The nanobody in this study covered a patch built largely from β-strands near the C-terminus of its target, a putative Se/S carrier protein-like domain-containing protein from Oscillospiraceae. Leucine and valine side chains lay along these strands, with a polar turn on one side and a helix on the other.

Target sequence, possibly a single domain of the protein: MNDAYLMISFENTHSAIQTERLLEPHFKVATMPTLRTVTQSCGISLRLAAEDYELARKMVAESGLSPEMYAIYLVDSNKNVLELSK

Starting nanobody: QVQLQESGGGLVQAGGSLRLSCAAAGRTDSIRNMGWFRQAPGKEREFVGTMFLSSGSTYYADSVKGRFIISRDNAKNTVYLQMNSLKPEDTAVYYCAAQAGNSRRGRSYQYWGQGTQVTVSS

Backbone model:
């Protein structure tokens, strides 16, 4: 039913790795290459199921990571992106 | 430029159904996403759901999953929000929003309608 997925992009690799470790115990998290339509980000992003958005965004916001260091996208099967609220 | 106009709001009893429409006008061929938000008095605007127009893929907020369905007409310039099993908590002004995508614009919604009131009585 939902064939879209969540991509979280980061300004640097350290933030991506630390966020992966934060989320890994709670979600199915995979690394993925950052989609080229998302500029000014490091080349590694995190992929999660779209249904994980509400809890995952709350956990990242509460982790203390600066909002400027990441962005959350919904990605469809054609790799179109929509930025969601943090 | 894109213009959005919501319609179909009104008063409905809990457990009932209502269908909202959002008509897009202007440069509608540039629209990549159309979605719905809502805002109750004294609360922040809340995401409801969205549809990627090219793929038809949809995504819904947890609070409305299984009750609300986004659909579109064959011309892809009108989207609908079918709201079923309505609860008093669904009472809000509902806004239609559109993302018109290219590399020089952001990946969030740029165009917004005026809103349509939905009131669910107990």
């Amino acid at each position: 039913m939902n064939d879209a997925y969540l991509m979280i992009s980061f300004e640097n690799t350290h933030s991506a790795i630390q966020t992966e470790r934060l989320l890994e115990p709670h979600f199915k998290v995979a690394t993925m290459p950052t989609l080229r339509t998302v500029t000014q980000s490091c080349g590694i992003s995190l992929r999660l199921a779209a249904e994980d958005y509400e809890l995952a965004r709350k956990m990242v916001a509460e982790s203390g990571l600066s909002p400027e260091m990441y962005a959350i996208y919904l990605v469809d099967s054609n790799k179109n992106v929509l930025e969601l609220s943090k | 430029q894109v213009q959005l106009q919501e319609s179909g709001g009104g008063l409905v009893q809990a457990g009932g159904s209502l269908r909202l429409s959002c008509a897009a006008a202007g440069r509608t061929d540039s629209i990549r996403n159309m979605g719905w938000f809502r805002q109750a008095p004294g609360k922040e605007r809340e995401f409801v759901g969205t549809m990627f127009l090219s793929s038809g893929s949809t995504y819904y907020a947890d609070s409305v999953k299984g009750r609300f369905i986004i659909s579109r007409d064959n011309a892809k310039n009108t989207v609908y929000l079918q709201m079923n099993s309505l609860k008093p908590e669904d009472t809000a002004v509902y806004y239609c929003a559109a993302q018109a995508g290219n590399s020089r614009r952001g990946r969030s919604y740029q165009y917004w309608g005026q809103g349509t009131q939905v009131t669910v009585s107990s």

Residues are numbered sequentially along each chain, not by an antibody scheme. Every structure here was modelled, and the effect of each mutation was inferred from the predicted interface rather than measured.

In the starting model, the binder's CDR2 lay across the target's Leu74, the turn from Asp76 to Asn80, and the helix carrying Ala50 and Tyr53. CDR3 ran beside target residues Val81 to Glu83. This design served as the first lead, and each variant was made from, and compared with, the current lead.

## Q99R and R107G

The CDR3 mutations Q99R and R107G were predicted to be severely damaging. The binder's Gln99 had hydrogen-bonded to the backbone of target Val81 and rested against Leu82, while its Arg107 lay on Tyr73 and Val81 and paired backbones with Glu83. The variant could not be placed reliably on the target. A longer, charged residue at 99 and a flexible glycine at 107 may have loosened CDR3's hold on the strand.

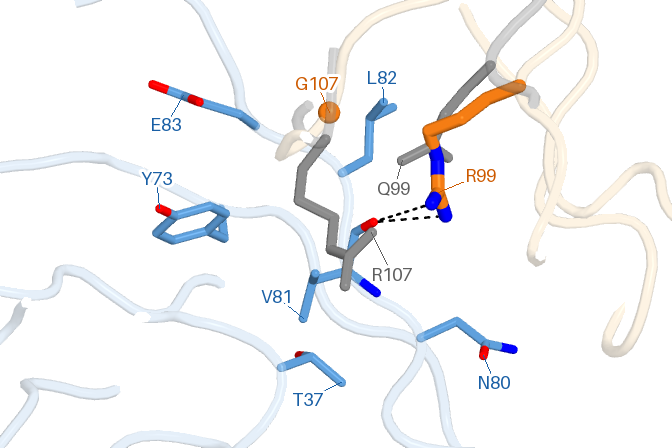
Q99R and R107G near target Tyr73, Val81, Leu82 and Glu83, with old side chains in gray, new ones in orange and target residues in blue. In every panel, a dashed line is a polar contact in that particular model; the description keeps to bonds found in a majority of the models.

## F52P and Y59D

Predicted affinity fell sharply with F52P and Y59D, both in CDR2. The binder's Phe52 had nestled among target Leu74, Asp76, Asn80, Val81 and Leu82. Its Tyr59 had covered Ala50, Tyr53 and Leu74, with a hydrogen bond to the Ala50 backbone. No convincing complex emerged, plausibly because neither a small proline nor a charged aspartate could cover the surface those rings had buried.

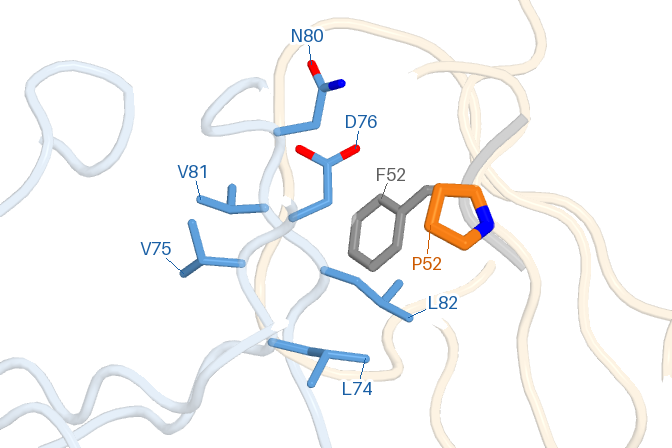
F52P, overlaid on the lead's pose, among target Leu74, Asp76, Asn80 and Leu82.

## N33Y and S55L

Combining N33Y in CDR1 with S55L in CDR2 was expected to reduce affinity greatly. The binder's Asn33 had touched target Leu82, and its Ser55 had hydrogen-bonded to Asp76. Leucine has no hydroxyl to offer that carboxylate, and tyrosine may have been too large for its space, but the binding mode became too uncertain to check either idea.

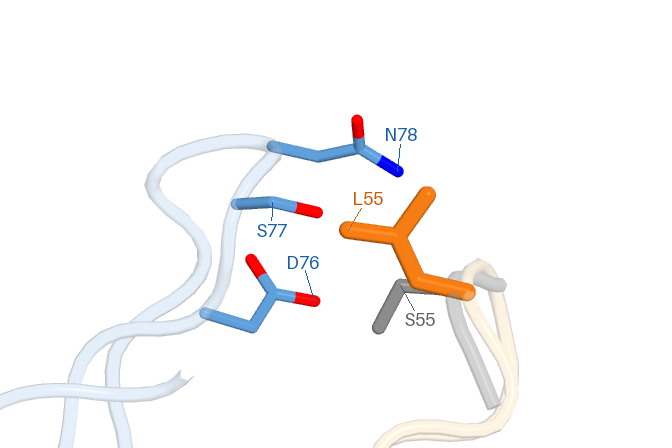
S55L, superimposed on the lead's pose, beside target Asp76, Ser77 and Asn78.

## F52L and Y59D

F52L together with Y59D was predicted to be highly damaging, and the model settled on no dependable arrangement. Leucine kept binder position 52 hydrophobic, though without a flat ring. Since the aspartate at 59 again brought charge to a site facing target Ala50 and Leu74, the variant said little about leucine alone.

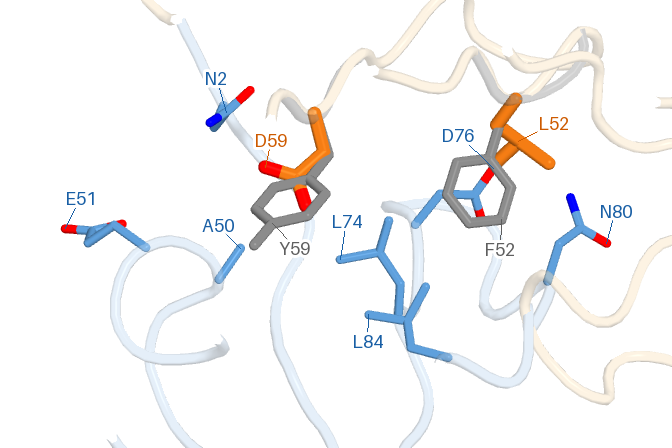
F52L and Y59D, overlaid on the lead's pose, near target Ala50, Leu74, Asp76 and Asn80.

## N33F and Y59H

With N33F and Y59H, predicted affinity dropped steeply. The complex was too uncertain for new contacts to be read. Phenylalanine might have crowded the binder's approach to target Leu82, and histidine, smaller and more polar than tyrosine, might have suited Ala50, Tyr53 and Leu74 less well.

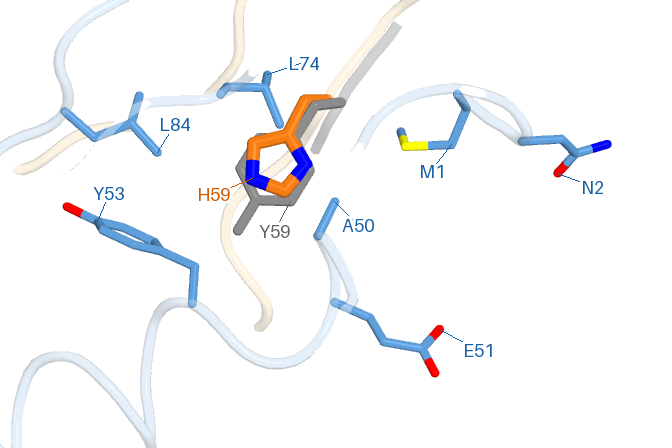
Y59H beside target Ala50, Tyr53 and Leu74.

## R32N and R105S

R32N in CDR1 and R105S in CDR3 were predicted to be advantageous, and this variant became the current lead. Neither arginine had made a lasting contact with the target. Asn32 made none either, and Ser105 only grazed target Thr37.

The visible changes lay elsewhere. The binder's Ser103 gained packing and a hydrogen bond with target Asn80, plus a backbone pairing with Val81. Meanwhile, binder Thr50 eased away from Leu82, and Arg107 left Tyr73. Removing long, charged side chains may have let the loops settle differently.

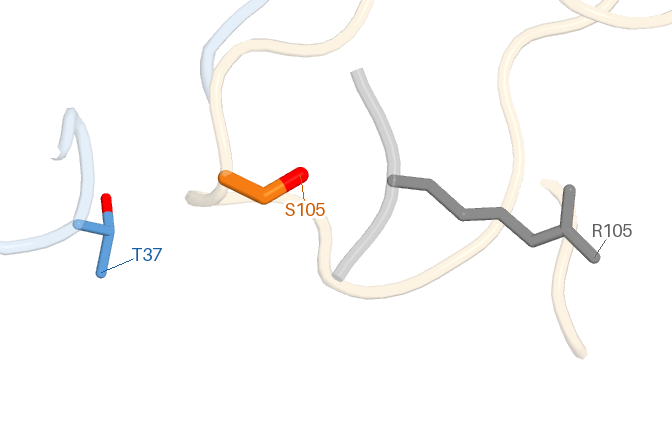
R105S near target Thr37, with the earlier binder laid onto the new pose.

## F52M and S55Q

The pair F52M and S55Q was expected to reduce affinity substantially, and it left the nanobody without a credible placement. Flexible methionine may have filled the site beside target Val81 and Leu82 less well than a rigid ring. Glutamine can donate a hydrogen bond, but was perhaps too long to reach Asp76 as the binder's Ser55 had.

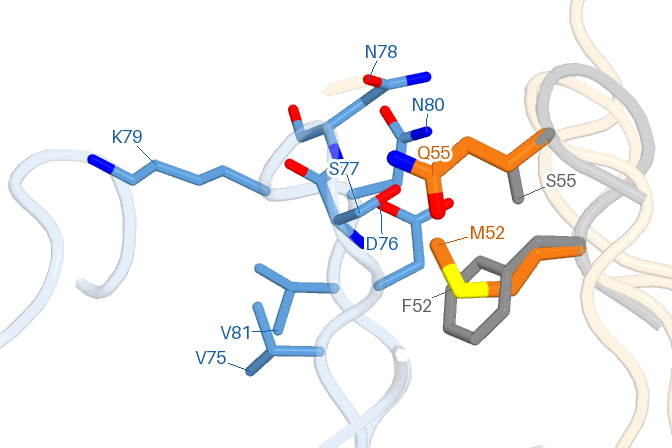
F52M and S55Q, set on the lead's pose, along target Val75 to Val81.

## T50S and R107G

T50S with R107G caused a large fall in predicted affinity. At binder position 50, serine skimmed target Leu74 and Leu82 much as threonine had. Gly107, however, lost the backbone hydrogen bond to Glu83, and the binder's Ser103 let go of Asn80 and Val81. Glycine has the atoms needed for backbone pairing, so the likelier problem was that its flexibility unsettled CDR3.

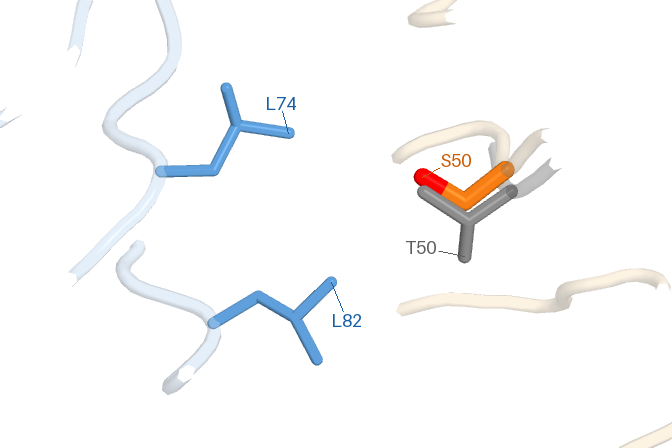
T50S next to target Leu74 and Leu82.

## R107L and Y109F

Predicted affinity rose with the CDR3 mutations R107L and Y109F, and both were carried forward in a new lead. The binder's Leu107 kept the backbone bond to target Glu83 and also lay against Tyr73 and Val81, a hydrophobic pair well suited to leucine. Phe109 sat on Leu82 as the tyrosine had, suggesting that the hydroxyl was dispensable.

Binder Thr50 regained its contact with Leu82, while Ser103 lost its ties to Asn80 and Val81. Those ties were evidently not required for a favorable prediction.

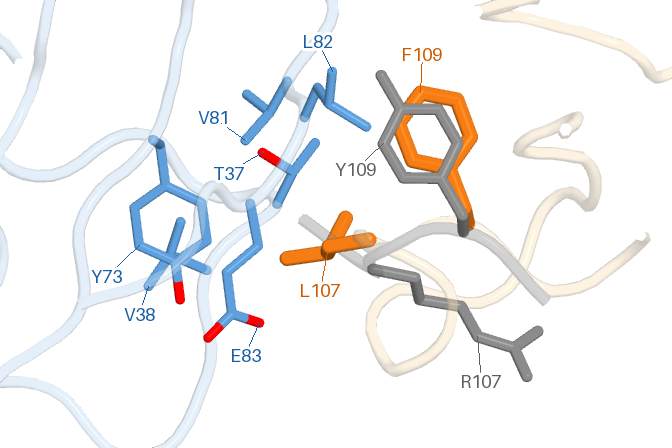
R107L and Y109F against target Tyr73, Val81, Leu82 and Glu83.

## Y59W and S108H

Introducing Y59W and S108H was predicted to be very damaging. The binder's Trp59 kept the packing on target Ala50, Tyr53 and Leu74 and extended to Leu84, while His108, like the serine, only brushed Leu82 and Glu83. Binder Thr58 gained a backbone hydrogen bond to Asn2, but Gln99 lost its bond to Val81. The larger ring may have shifted the nanobody, although the contacts did not clearly account for so large a loss.

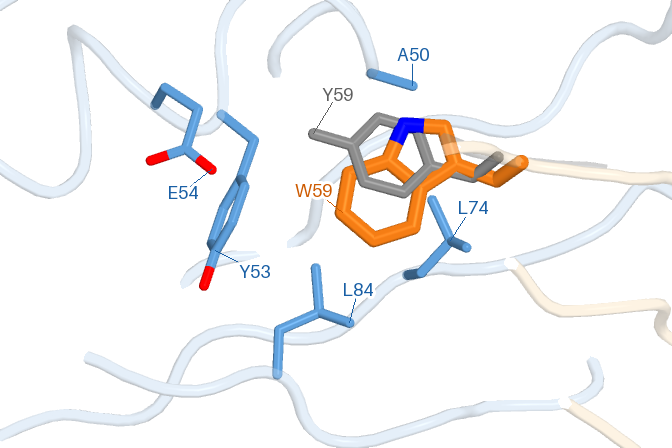
Y59W among target Ala50, Tyr53, Leu74 and Leu84.

## F52R and R104P

F52R and R104P were expected to reduce affinity drastically, and no trustworthy complex formed. In the current lead, the binder's Phe52 touched target Val75 as well as its original neighbors, and arginine would have put a charge into this partly hydrophobic site. Binder Arg104 had no persistent contact to lose, though proline could have distorted CDR3.

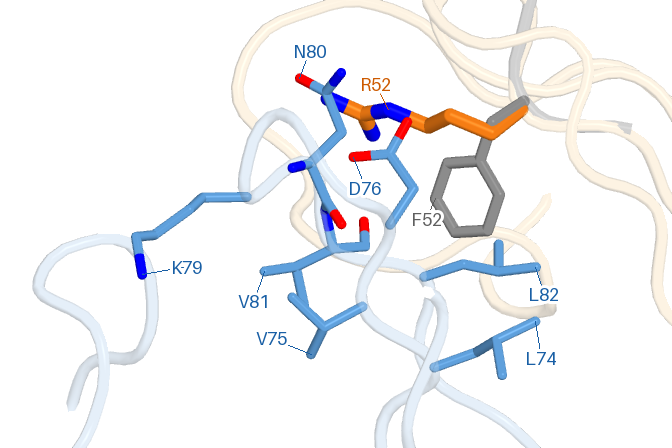
F52R, overlaid on the lead's pose, amid target Leu74, Asp76, Asn80 and Leu82.

## F52N and R104Q

Predicted affinity also plunged with F52N and R104Q, leaving the binding mode unresolved. Glutamine was a mild change at a binder position that had no firm hold on the target. Suspicion therefore fell on Asn52, which was probably too small and polar to cover target Leu74, Val81 and Leu82.

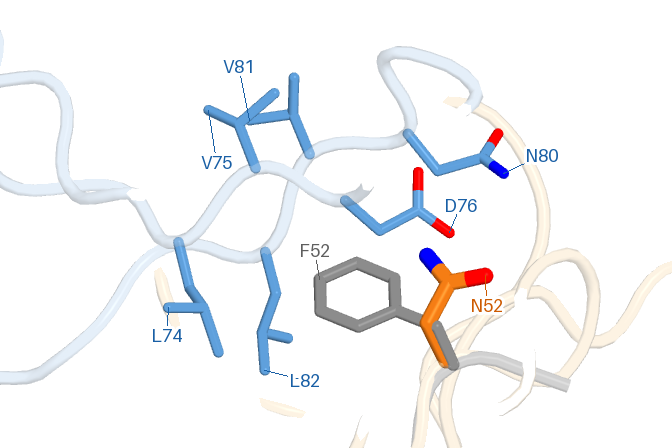
F52N, superimposed on the lead's pose, near target Leu74, Val81 and Leu82.

## T50I and F52P

The CDR2 mutations T50I and F52P were predicted to be strongly damaging. Isoleucine might in principle have extended the contact between binder Thr50 and target Leu82, but there was no reliable complex in which to judge it. Proline again removed the ring at 52 and may also have bent the loop.

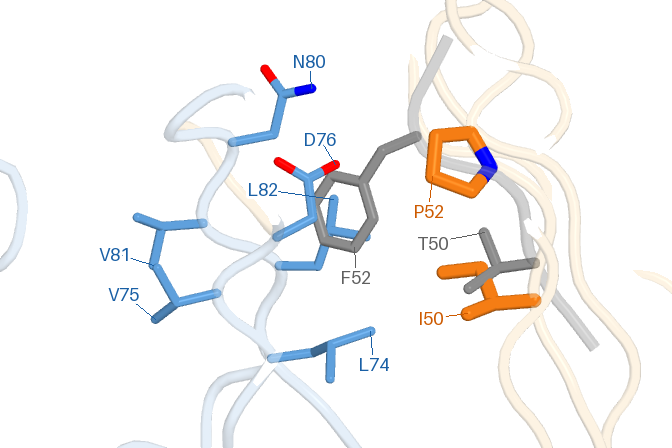
T50I and F52P facing target Leu74, Asp76, Val81 and Leu82.

## F52I and S55W

For F52I with S55W, the expected reduction in affinity was large, and the nanobody's position was again uncertain. Isoleucine offered hydrophobicity without the shape of a ring. Tryptophan replaced binder Ser55, which in the current lead both hydrogen-bonded to and pressed against target Asp76, probably leaving little room for bulk.

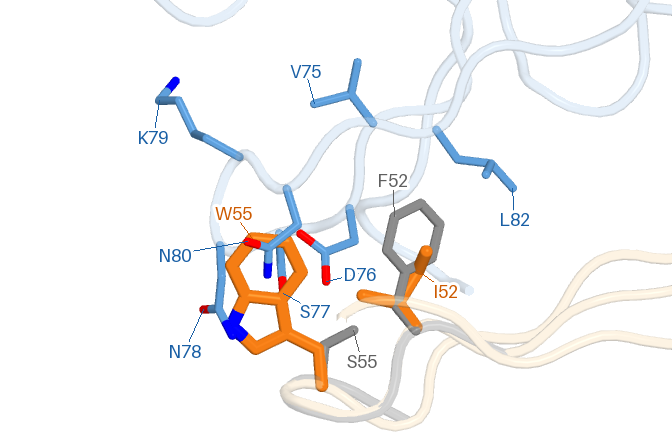
F52I and S55W, set on the lead's pose, around target Asp76, Asn78, Asn80 and Leu82.

## Y59L and R104A

Y59L and R104A were predicted to be highly advantageous, and the variant took over as the current lead. The binder's Leu59 covered the same target residues as the tyrosine, Ala50, Tyr53 and Leu74, while Ala104 lightly touched Thr37 and Thr39. Binder Thr58 and Asp62 gained backbone hydrogen bonds to target Asn2 and Glu54, respectively.

A more compact hydrophobic side chain may have let this flank of the nanobody sit closer to the helix. Removing another unengaged arginine could also have helped, and the two effects were not separated.

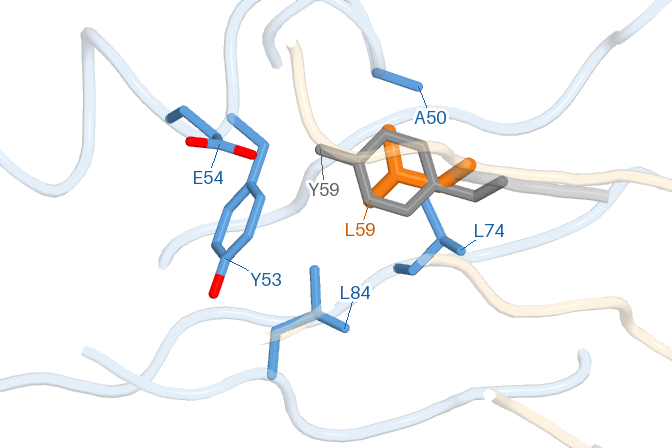
Y59L against target Ala50, Tyr53, Glu54 and Leu74.

## L59E and S108R

L59E and S108R sent predicted affinity far down. The binder's Glu59 left target Ala50 and Tyr53, touching Ala4 and Leu74 instead. The new backbone bonds from binder Thr58 and Asp62 disappeared, as did the packing of Ser55 on Asp76. Binder Arg108 formed a salt bridge with target Glu83 but also came near the like-charged Lys86. Any benefit from that bridge was apparently outweighed, perhaps by the cost of a carboxylate on a hydrophobic patch.

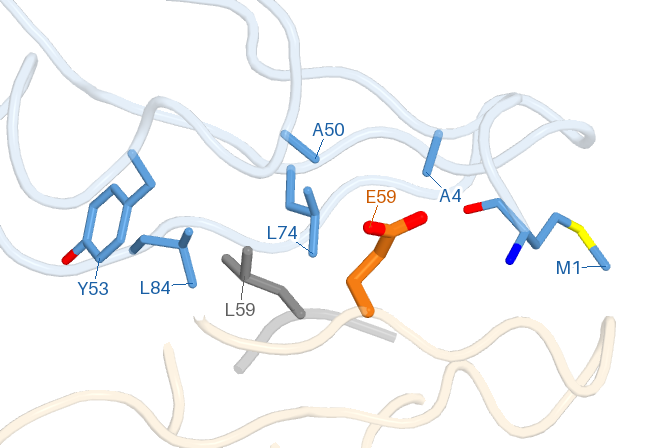
L59E near target Ala4, Ala50, Tyr53 and Leu74.

## F52Y and F109Y

Adding hydroxyls through F52Y and F109Y was expected to reduce affinity, clearly but less severely than the earlier changes involving position 52. The binder's Tyr52 hydrogen-bonded to the backbone of target Leu74, Asn80 and Leu82, yet no longer packed against Val75, Val81 or Leu82. Binder Thr50 lost Leu82, Ser54 lost its bond to Asn80, and Ser55 stopped packing on Asp76.

Tyr109 still rested on target Leu82. The hydroxyl at 52 thus seemed the likelier cause, trading a snug fit for polar contacts.

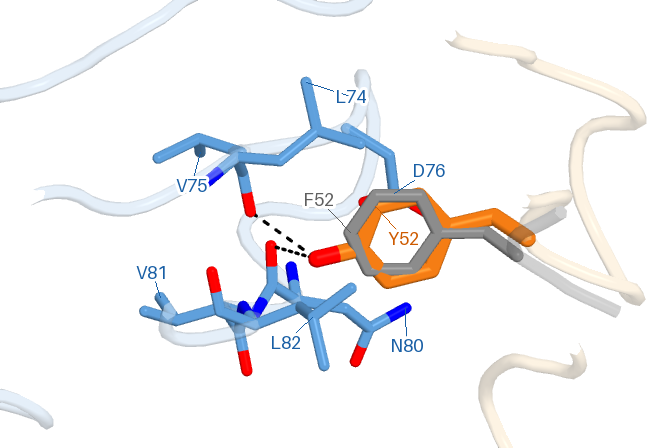
F52Y among target Leu74, Val75, Asn80, Val81 and Leu82.

## T50Q and L59D

T50Q paired with L59D was predicted to be deeply damaging, with no well-defined complex. Both mutations increased polarity where the binder met nonpolar surface, position 50 at target Leu82 and position 59 at Ala50, Tyr53 and Leu74. The result matched those of the other variants with an acidic residue at 59.

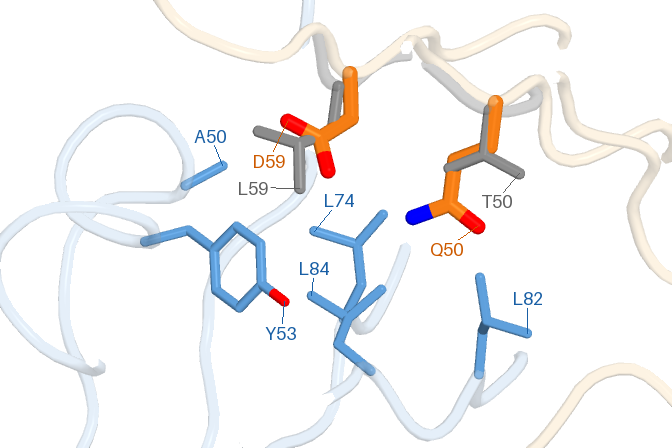
T50Q and L59D, overlaid on the lead's pose, near target Ala50, Tyr53, Leu74 and Leu82.

## L59I and L107F

Predicted affinity fell markedly with L59I and L107F. The binder's Ile59 touched the same target residues as leucine had, and Phe107 kept Tyr73, Val81 and the Glu83 backbone bond while adding Thr37. Binder Asp62 lost its backbone bond to target Glu54, though it also escaped that residue's like charge. These modest changes explained little of the drop, and side-chain shape at either position may have mattered.

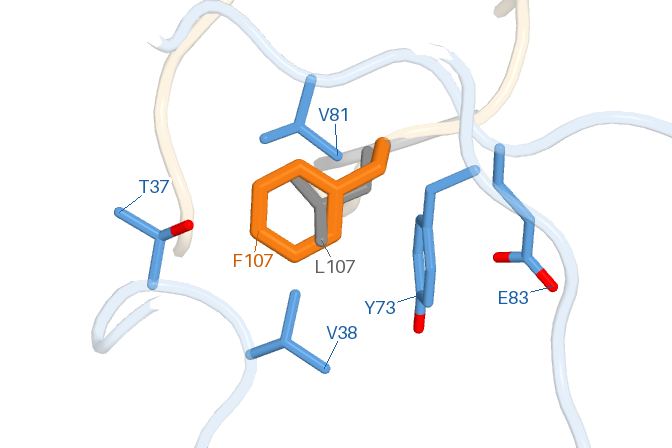
L107F beside target Thr37, Tyr73, Val81 and Glu83.

## What the target wanted

The best design overall was the Y59L and R104A variant, which also carried R32N, R105S, R107L and Y109F. Its interface was modelled with confidence, and its predicted affinity was far above that of the starting nanobody.

Final sequence: QVQLQESGGGLVQAGGSLRLSCAAAGRTDSINNMGWFRQAPGKEREFVGTMFLSSGSTLYADSVKGRFIISRDNAKNTVYLQMNSLKPEDTAVYYCAAQAGNSASGLSFQYWGQGTQVTVSS

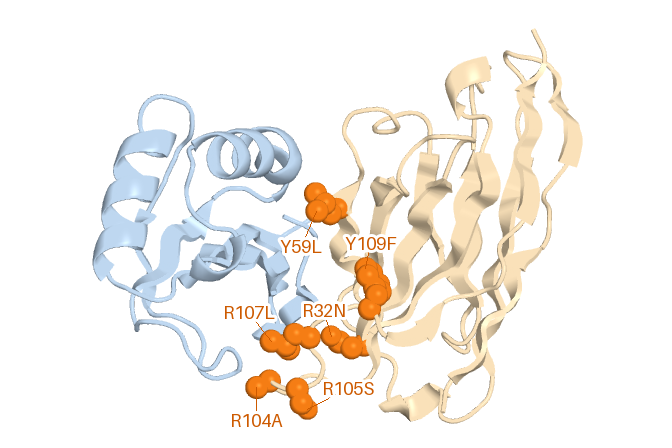
The whole final complex, with the target in pale blue, the binder in pale orange and side chains that differ from the start as orange spheres.

The predictions favored hydrophobic side chains of the right size on the target's strands and adjoining helix. The binder's Phe52 was central, fitting between target Leu74 and Leu82, and every variant that replaced it fared worse. Leucine was favored at binder position 59, against Ala50, Tyr53 and Leu74, and at 107, against Tyr73 and Val81. Binder Asn33, Thr50 and Phe109 gathered around target Leu82, while framework Phe47 met Tyr53.

Around this core, the models favored retaining the polar contacts. Binder Ser54 bonded to target Asn78 and Asn80, Ser55 to Asp76, and Ser57 to Asp3. Gln99 and the backbone of Leu107 held the target's main chain at Val81 and Glu83. Smaller, uncharged residues were preferred over the arginines at binder positions 32, 104 and 105, with Asn32 finally resting on target Asn80.

The predictions argued against charge at binder positions 52 and 59, glycine at 107, and bulk at 33 and 55, although mutations always came in pairs and individual blame remained an inference. Extra hydrogen bonds, a salt bridge or a larger ring did not by themselves raise predicted affinity, and the models appeared to favor a close fit over added contacts.